# An antibody Fv against a Solirubrobacterales thermonuclease family protein

A cysteine ends the target chain and lies directly beneath the antibody's loops. The target is a thermonuclease family protein, or possibly one domain of it, from a Solirubrobacterales bacterium.

Target sequence: MAKVDRVVDGDTAKVFVNGQDEYVRYIGIDTPESVKEGAPVECYGKEASRYNEQLLARNPQVRLVFDREKRDQYGRLLAYVYSGPILLQSELLRGGYATTLEIPPNTSKADQFAELESEAREAGRGLWSAC

Starting Fv: VH: EVQLQESGPSLVKPSQTLSLTCSVTGVSITDFPANWIRKFPGNKFEYMGYIEPDGSANYNPSLKSRISFTRDTSKNQFYLKLNSVTTEDTATYYCAIGMFSIWGAGTTVTVSS VL: DVVMTQSPVSLPVSLGDQASISCRSSQSLVRSSGTNLLHWFLQKPGQSPKLLIYKASNRASGVPDRFSGSGSGTDFTFKISRVEAEDLGVYFCFQVLYVPLTFGGGTKLEIK

This is the structural model for those sequences.
């Protein structure tokens, strides 16, 4: 179990786990970048960041499920992130806040995520309408 | 078939508020954002912003002090208000959805005394 | 804001000619995924805009294969391999990566 300290953007959060501060990058998705104050913001980036915050607002305790590689080249944890029964990646994709980004070997949910992305795209949700 | 239709006054006086409606048929507006765009005389487009399903909006900073978007899901409509208009707000106003694949027909608004 | 510069402003052609339109952005429009967030649309006189190419190189549904888009980063090209009368109008590029979204100034495709 990990406790979310804050959302960094739509696909990244700062957590406290095993007595350490860690950054978690959500496996399998890419959200538009949100840049605070004074810099250009990507289309739907603030919305993705806000939705990530909303998903975690009721339960900031998350379960991190790893795939084949646990860390990226920057030292961030790579995980599927569960808040109770909710997989954050699935909700971000379903709502149109993210696109798929599959980076081998961490591809265990690639087919599931592609289906959710297609559903959001066909329904014109989120970035599939605004951008 | 999904269709968008803008409506509102064709003439508005300076300093007044412009109010426009985008009516949507063929799909419910409950699940997707909608965009507002305007085209000035001389083929110059300006993106105005979008409204999300929850009613929150993202506005072009150049208009932020004067513009608001709302919606009514029971009528399947999006709304635009632009305050304190000047002759420089004379344009054809459009709504668009679906990654700009679906546009309304546009409504031309002239701001003149 | 991202400035979008189209050239030429006017493009006179004969029917059957090849047409080529350039669009340059003041900032790169490519995301880390390699996707270029630039669209092309046509507006014919008296009509609403029609999306032709999305994400730099993808034809929208129902768009004939004589229309194509290419380019990456800051330099983008739209081409019509063989111009038909129904293709006349004003073509616009439109960047959708950075808010506010911004448009090119348009290229009028017209008969010589």
């Amino acid at each position: 179990m990990a406790k979310v300290d804050r959302v960094v953007d739509g696909d990244t959060a700062k957590v406290f786990v095993n007595g350490q501060d860690e950054y978690v990058r959500y496996i399998g998705i890419d959200t538009p970048e949100s840049v605070k104050e004074g810099a250009p913001v990507e289309c739907y980036g603030k919305e993705a960041s806000r939705y990530n915050e909303q998903l975690l607002a009721r339960n900031p305790q998350v379960r991190l499920v790893f795939d084949r590689e646990k860390r990226d080249q920057y030292g961030r944890l790579l995980a599927y992130v569960y808040s109770g029964p909710i997989l954050l990646q699935s909700e971000l994709l379903r709502g149109g806040y993210a696109t798929t980004l599959e980076i081998p070997p961490n591809t265990s949910k690639a087919d599931q995520f592609a289906e959710l992305e297609s559903e959001a795209r066909e329904a014109g949700r989120g970035l599939w309408s605004a951008c | 078939e999904v269709q968008l239709q803008e409506s509102g006054p064709s003439l508005v006086k300076p300093s007044q508020t412009l109010s426009l409606t985008c009516s949507v048929t063929g799909v419910s507006i409950t699940d997707f954002p909608a965009n507002w765009i305007r085209k000035f005389p001389g083929n110059k487009f300006e993106y105005m912003g979008y409204i999300e399903p929850d009613g929150s909006a993202n506005y072009n900073p150049s208009l932020k002090s004067r513009i608001s978007f709302t919606r009514d899901t029971s009528k399947n409509q999006f709304y635009l208000k632009l305050n304190s208009v000047t002759t420089e707000d004379t344009a054809t106003y459009y709504c668009a959805i679906g990654m700009f694949s679906i546009w309304g027909a546009g409504t031309t608004v002239t701001v003149s005394s | 804001d991202v400035v979008m510069t189209q050239s030429p402003v006017s493009l006179p052609v004969s029917l059957g000619d090849q047409a080529s339109i350039s669009c340059r952005s003041s900032q790169s429009l490519v995301r880390s995924s390699g996707t270029n967030l630039l669209h092309w649309f046509l507006q014919k006189p008296g009509q609403s805009p029609k999306l032709l190419i999305y994400k730099a190189s993808n034809r929208a549904s129902g768009v004939p294969d004589r229309f194509s888009g290419s380019g990456s980063g800051t330099d983008f090209t739209f081409k019509i391999s063989r111009v038909e009368a129904e293709d006349l109008g004003v073509y616009f590029c439109f960047q959708v990566l950075y808010v506010p979204l911004t448009f090119g100034g348009g290229t009028k495709l017209e008969i010589k």

H: and L: mark the heavy and light chains, target residues have no prefix, and numbering is sequential along each chain. All structures and binding effects here are computed and await testing at the bench.

That cysteine, C131, meets CDR-H3 and the light chain. CDR-H1 lies against S129, CDR-H2 faces Y44, E47 and R50, CDR-L3 follows P40 to C43, and CDR-L1 reaches D30. Each candidate is built on, and compared with, the incumbent, the best design so far.

## H:D31Y and H:Y50W

With H:D31Y and H:Y50W, the modelled interface deteriorates. H:31 only grazes the target either way. In CDR-H2, tryptophan keeps the tyrosine's packing against Y44, E47 and A130 and adds C43, but loses the hydrogen bond to E47. H:E52 also loses its salt bridge to R50. These polar losses may outweigh the extra packing.

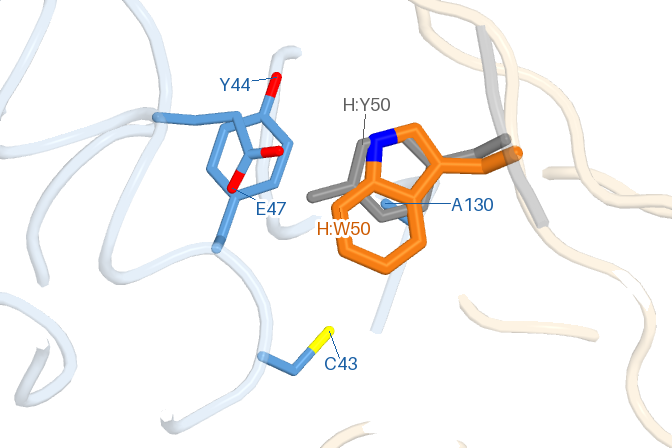
H:Y50W beside C43, Y44, E47 and A130, with the old side chain gray, the new one orange and target residues blue. Only one of the repeated predictions is pictured each time, with dashes for its possible hydrogen bonds; the text counts only contacts that most of the models share.

## L:L97F

L:L97F is predicted to be tolerated, without gain. Both side chains rest against E42, and the main-chain hydrogen bond to C43 persists, so the ring appears to add nothing.

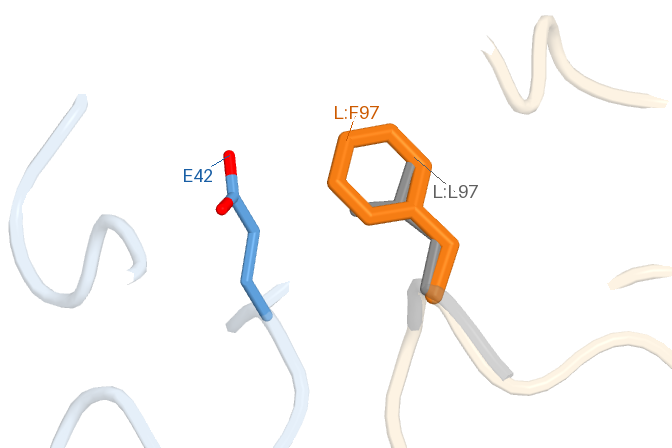
L:L97F beside E42.

## H:F32G

H:F32G scores level with the incumbent. This CDR-H1 phenylalanine only skims A123 to R125 and S129, and glycine just brushes G124. Although L:V99 slips off C43, the ring seems dispensable.

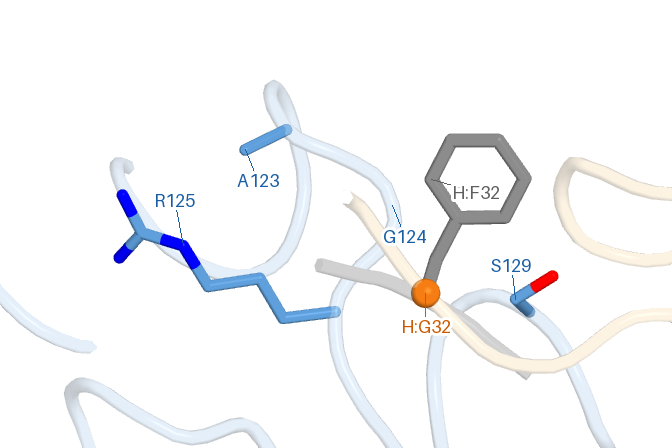
H:F32G with A123, G124, R125 and S129.

## H:Y50L and H:M99V

Predicted binding is weaker with H:Y50L and H:M99V. Leucine cannot hydrogen-bond to E47 and no longer reaches A130. In CDR-H3, the shorter valine touches S129 but gives up methionine's packing against W128 and C131 and its backbone bond to W128. H:P33 and H:N35 also lose their bonds to S129. Either substitution could be responsible.

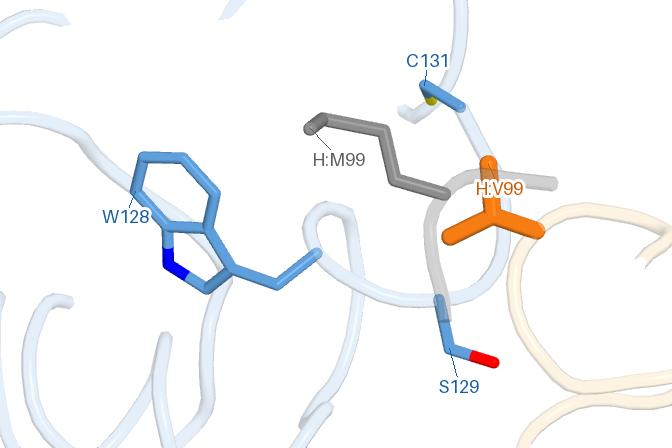
H:M99V with W128, S129 and C131.

## H:S56I and L:L101R

Combining H:S56I with L:L101R is predicted to be severely damaging. The serine hydrogen-bonds to R50 and the CDR-L3 leucine covers C43, but the candidate cannot be placed reliably on the target, so its new contacts are unknown.

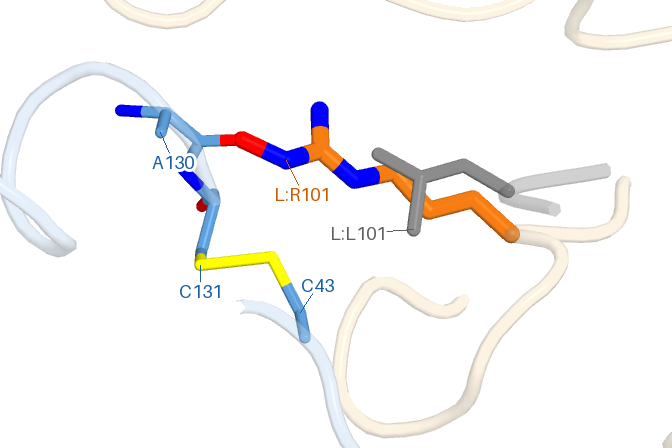
L:L101R with C43, A130 and C131.

## L:S32R and L:L97K

Predicted affinity rises with L:S32R and L:L97K, and this candidate becomes the incumbent. In CDR-L1, a serine that scarcely reaches D30 gives way to an arginine forming salt bridges with D11 and D30, albeit near the positive R25 and R76. Lysine keeps leucine's contacts with E42 and C43. More positive charge plausibly suits these acidic surroundings, though neither substitution is tested alone.

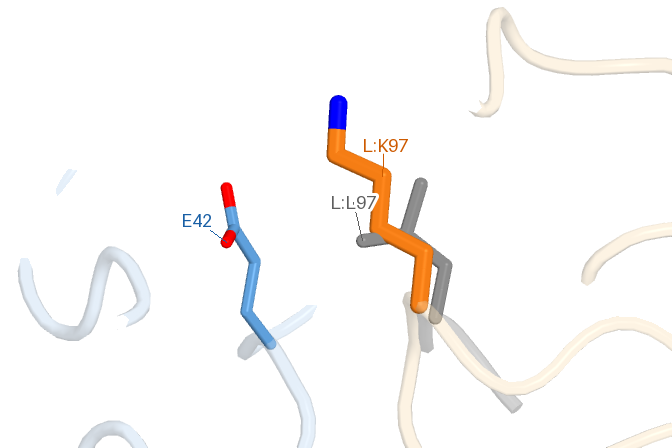
L:L97K beside E42.

## H:S56I

On its own, H:S56I leaves predicted binding essentially unchanged. In this incumbent the serine only brushes R50, as does isoleucine. That casts suspicion on L:L101R in the earlier pair, perhaps for forcing a charge against nonpolar C43.

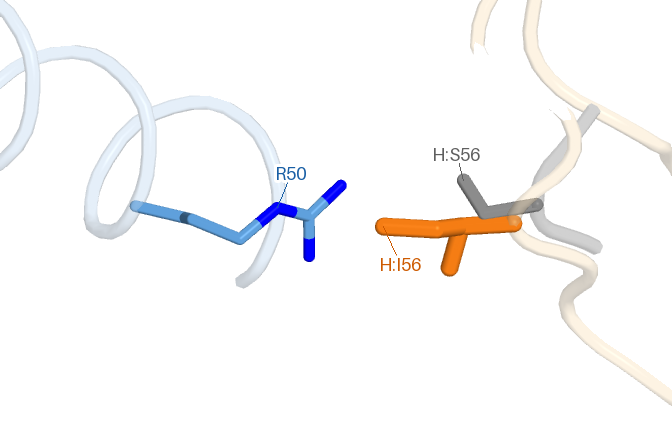
H:S56I beside R50.

## H:F32Y

H:F32Y scores far below the incumbent. Phenylalanine makes only glancing contact with G124 and S129, yet adding a hydroxyl leaves no trustworthy model of the complex. The contacts do not explain why.

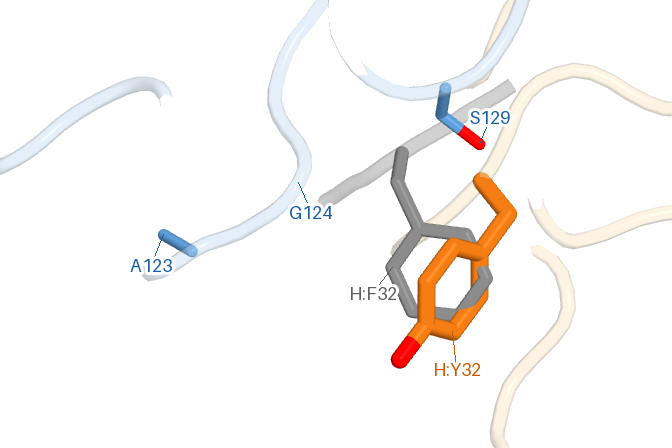
H:F32Y with A123, G124 and S129.

## H:N58Q and L:V96T

The modelled interface deteriorates sharply with H:N58Q and L:V96T. In CDR-H2, the longer glutamine loses asparagine's hydrogen bond to E47. In CDR-L3, threonine keeps valine's contact with C131 and adds a bond to its backbone, but H:F100 comes away from A130 and C131, and L:R31 loses a bond to T31. The new hydrogen bond seems a poor exchange for that packing.

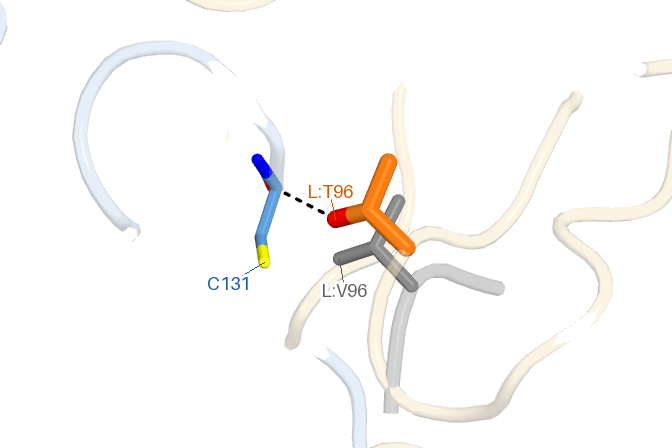
L:V96T beside C131.

## H:D31E and H:F32I

Together, H:D31E and H:F32I are predicted to be neutral. Glutamate stays as peripheral to G124 and R125 as aspartate, while isoleucine settles against G124 with no evident benefit. Neither is kept here.

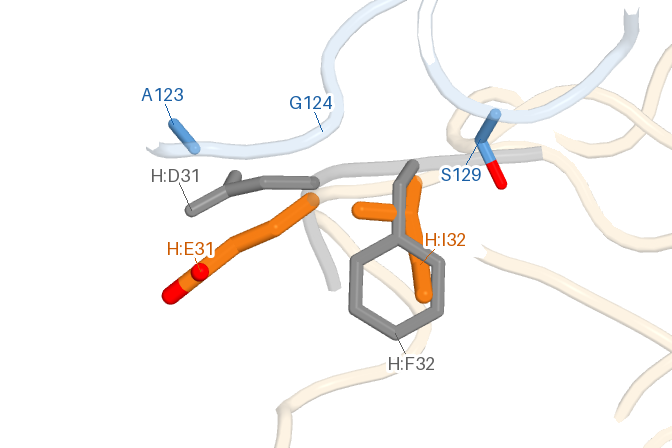
H:F32I and H:D31E with A123, G124 and S129.

## H:F100H

Predicted affinity falls steeply with H:F100H. The CDR-H3 phenylalanine covers A130 and C131, whereas the smaller, more polar histidine finds no lasting contact. Hydrogen bonds from H:P33 and H:N35 to S129, and from H:M99 to W128, disappear too. The hydrophobic ring probably seats the target's tail so that those bonds can form.

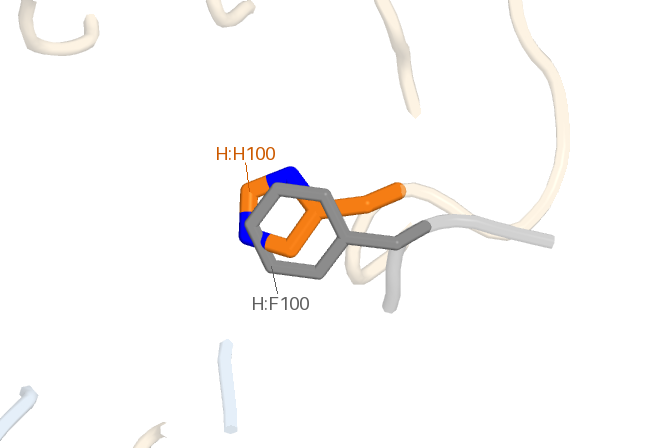
H:F100H, with the old binder laid onto the new pose and no target residue close enough to draw.

## H:M99P and H:F100K

The pairing of H:M99P and H:F100K scores below the incumbent. Proline, which has no backbone NH, loses methionine's bonds to W128 and S129 along with its packing. Lysine fails to take over phenylalanine's hold on A130 and C131, and H:P33 loses contacts with Y44, G126 and S129. Again, this surface seems to prefer large nonpolar side chains.

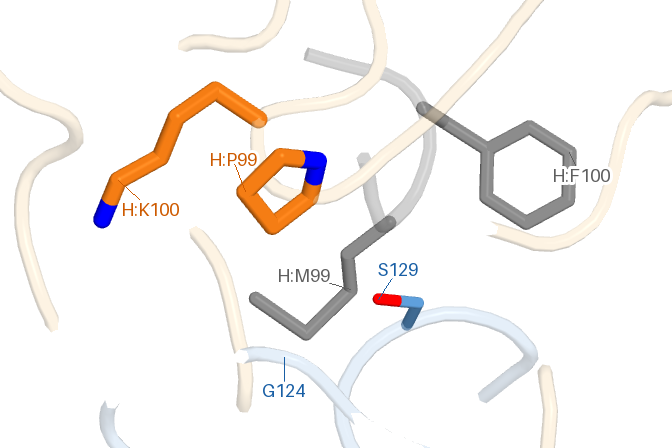
H:M99P and H:F100K with G124 and S129, the old binder laid onto the new pose.

## H:D54P and L:R32F

H:D54P with L:R32F is predicted to be damaging. The CDR-H2 aspartate is only loosely near R50 here, and proline merely grazes Y97. Phenylalanine trades arginine's salt bridges to D11 and D30 for nonpolar contact with L101 and I103, while H:M99 comes off W128. Lost charge pairing is a plausible cause, though proline may contribute.

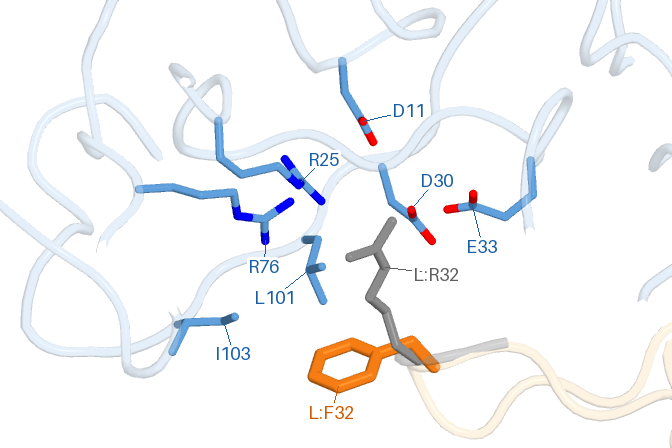
L:R32F among D11, R25, D30, E33, R76, L101 and I103.

## H:E52V

The modelled interface improves with H:E52V, giving a new incumbent. This CDR-H2 glutamate hydrogen-bonds to Y44 and pairs with R50, but also sits against the like-charged E47. Valine simply nestles against Y44 and E47, and H:Y50 gains a bond to the Y44 backbone. Relieving the repulsion is probably worth more than the polar contacts surrendered.

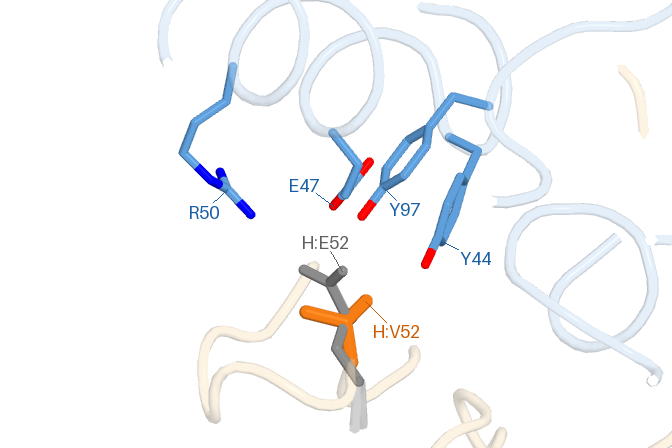
H:E52V with Y44, E47, R50 and Y97.

## H:N35Y and H:Y50F

Predicted binding is much weaker with H:N35Y and H:Y50F. The bulky tyrosine at H:35 bonds to the backbone of A130 instead of S129. Phenylalanine, lacking the hydroxyl, loses hydrogen bonds to Y44 and E47 as well as contact with A130. H:P33 lets go of G126 and its bond to S129, and H:D54 loses its salt bridge to R50. Both substitutions disturb the polar network, and their shares cannot be separated.

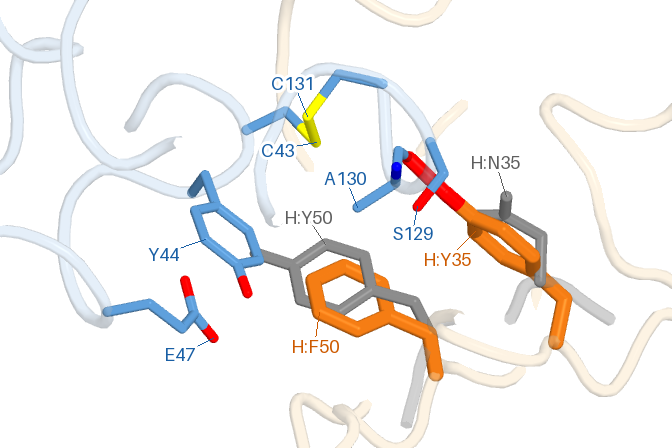
H:Y50F and H:N35Y with C43, Y44, E47, S129, A130 and C131.

## H:F32I and H:N58Y

H:F32I plus H:N58Y scores above the incumbent and replaces it. Isoleucine remains at the fringe, near A123, G124 and S129. The asparagine is by now hardly touching E47, tyrosine makes no persistent contact, and H:P33 comes off A130. Nothing in these contacts accounts for the gain.

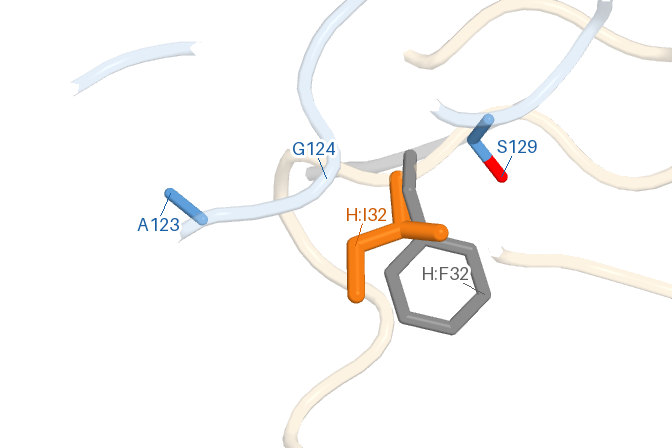
H:F32I with A123, G124 and S129.

## H:G98S and L:H39K

H:G98S and L:H39K are predicted to be tolerated but bring no advance, so the incumbent stays. Serine retains glycine's main-chain bond to S129, and lysine, like histidine, bonds to the C131 backbone. New contacts with A130 and a salt bridge from L:R32 to E33 may be offset by the lost bond between H:M99 and W128.

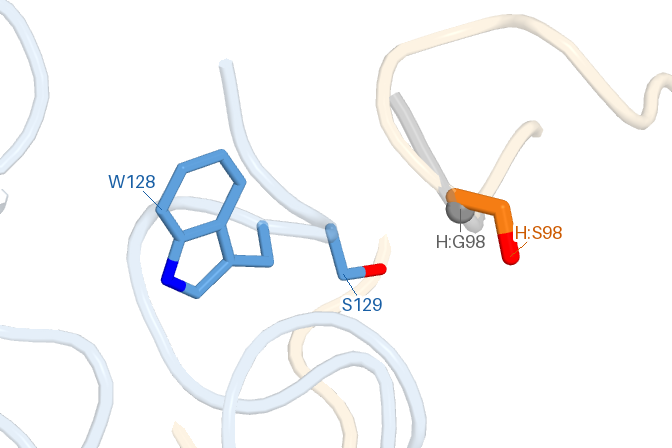
H:G98S with W128 and S129.

## What the predictions favor

The best design carries H:F32I, H:E52V, H:N58Y, L:S32R and L:L97K. It scores far above the starting Fv, with a confidently modelled interface.

Final Fv: VH: EVQLQESGPSLVKPSQTLSLTCSVTGVSITDIPANWIRKFPGNKFEYMGYIVPDGSAYYNPSLKSRISFTRDTSKNQFYLKLNSVTTEDTATYYCAIGMFSIWGAGTTVTVSS VL: DVVMTQSPVSLPVSLGDQASISCRSSQSLVRRSGTNLLHWFLQKPGQSPKLLIYKASNRASGVPDRFSGSGSGTDFTFKISRVEAEDLGVYFCFQVKYVPLTFGGGTKLEIK

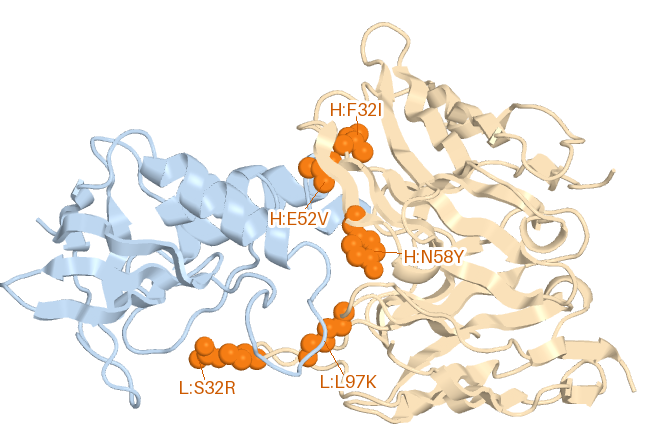
The final complex, with the target pale blue, the binder pale orange and side chains that differ from the start as orange spheres.

The predictions favor holding the tail, W128 to C131, with both packing and hydrogen bonds. That means large nonpolar side chains at H:M99 and H:F100, with H:P33, H:N35 and H:G98 bonding to S129 and L:H39 to C131. CDR-L3 supplies backbone bonds to V41 and C43, and nonpolar cover for the cysteines through L:V96 and L:L101.

Against Y44 and E47, the preferred combination is a tyrosine with its hydroxyl at H:50 and a small nonpolar residue at H:52, leaving R50 to H:D54. Positive charge appears to suit the light chain near D30 and E42. L:R31 pairs with D30, although the salt bridges of L:R32 are absent from the final model and it remains near R25 and R76.

H:31, H:56 and L:97 accept some variation, as does H:32, though tyrosine there fares badly. The predictions argue against an acid at H:52 beside E47, polar replacements for H:F100 and, less certainly because they come paired with other substitutions, bulk at H:35 or polar groups at L:96 and L:101.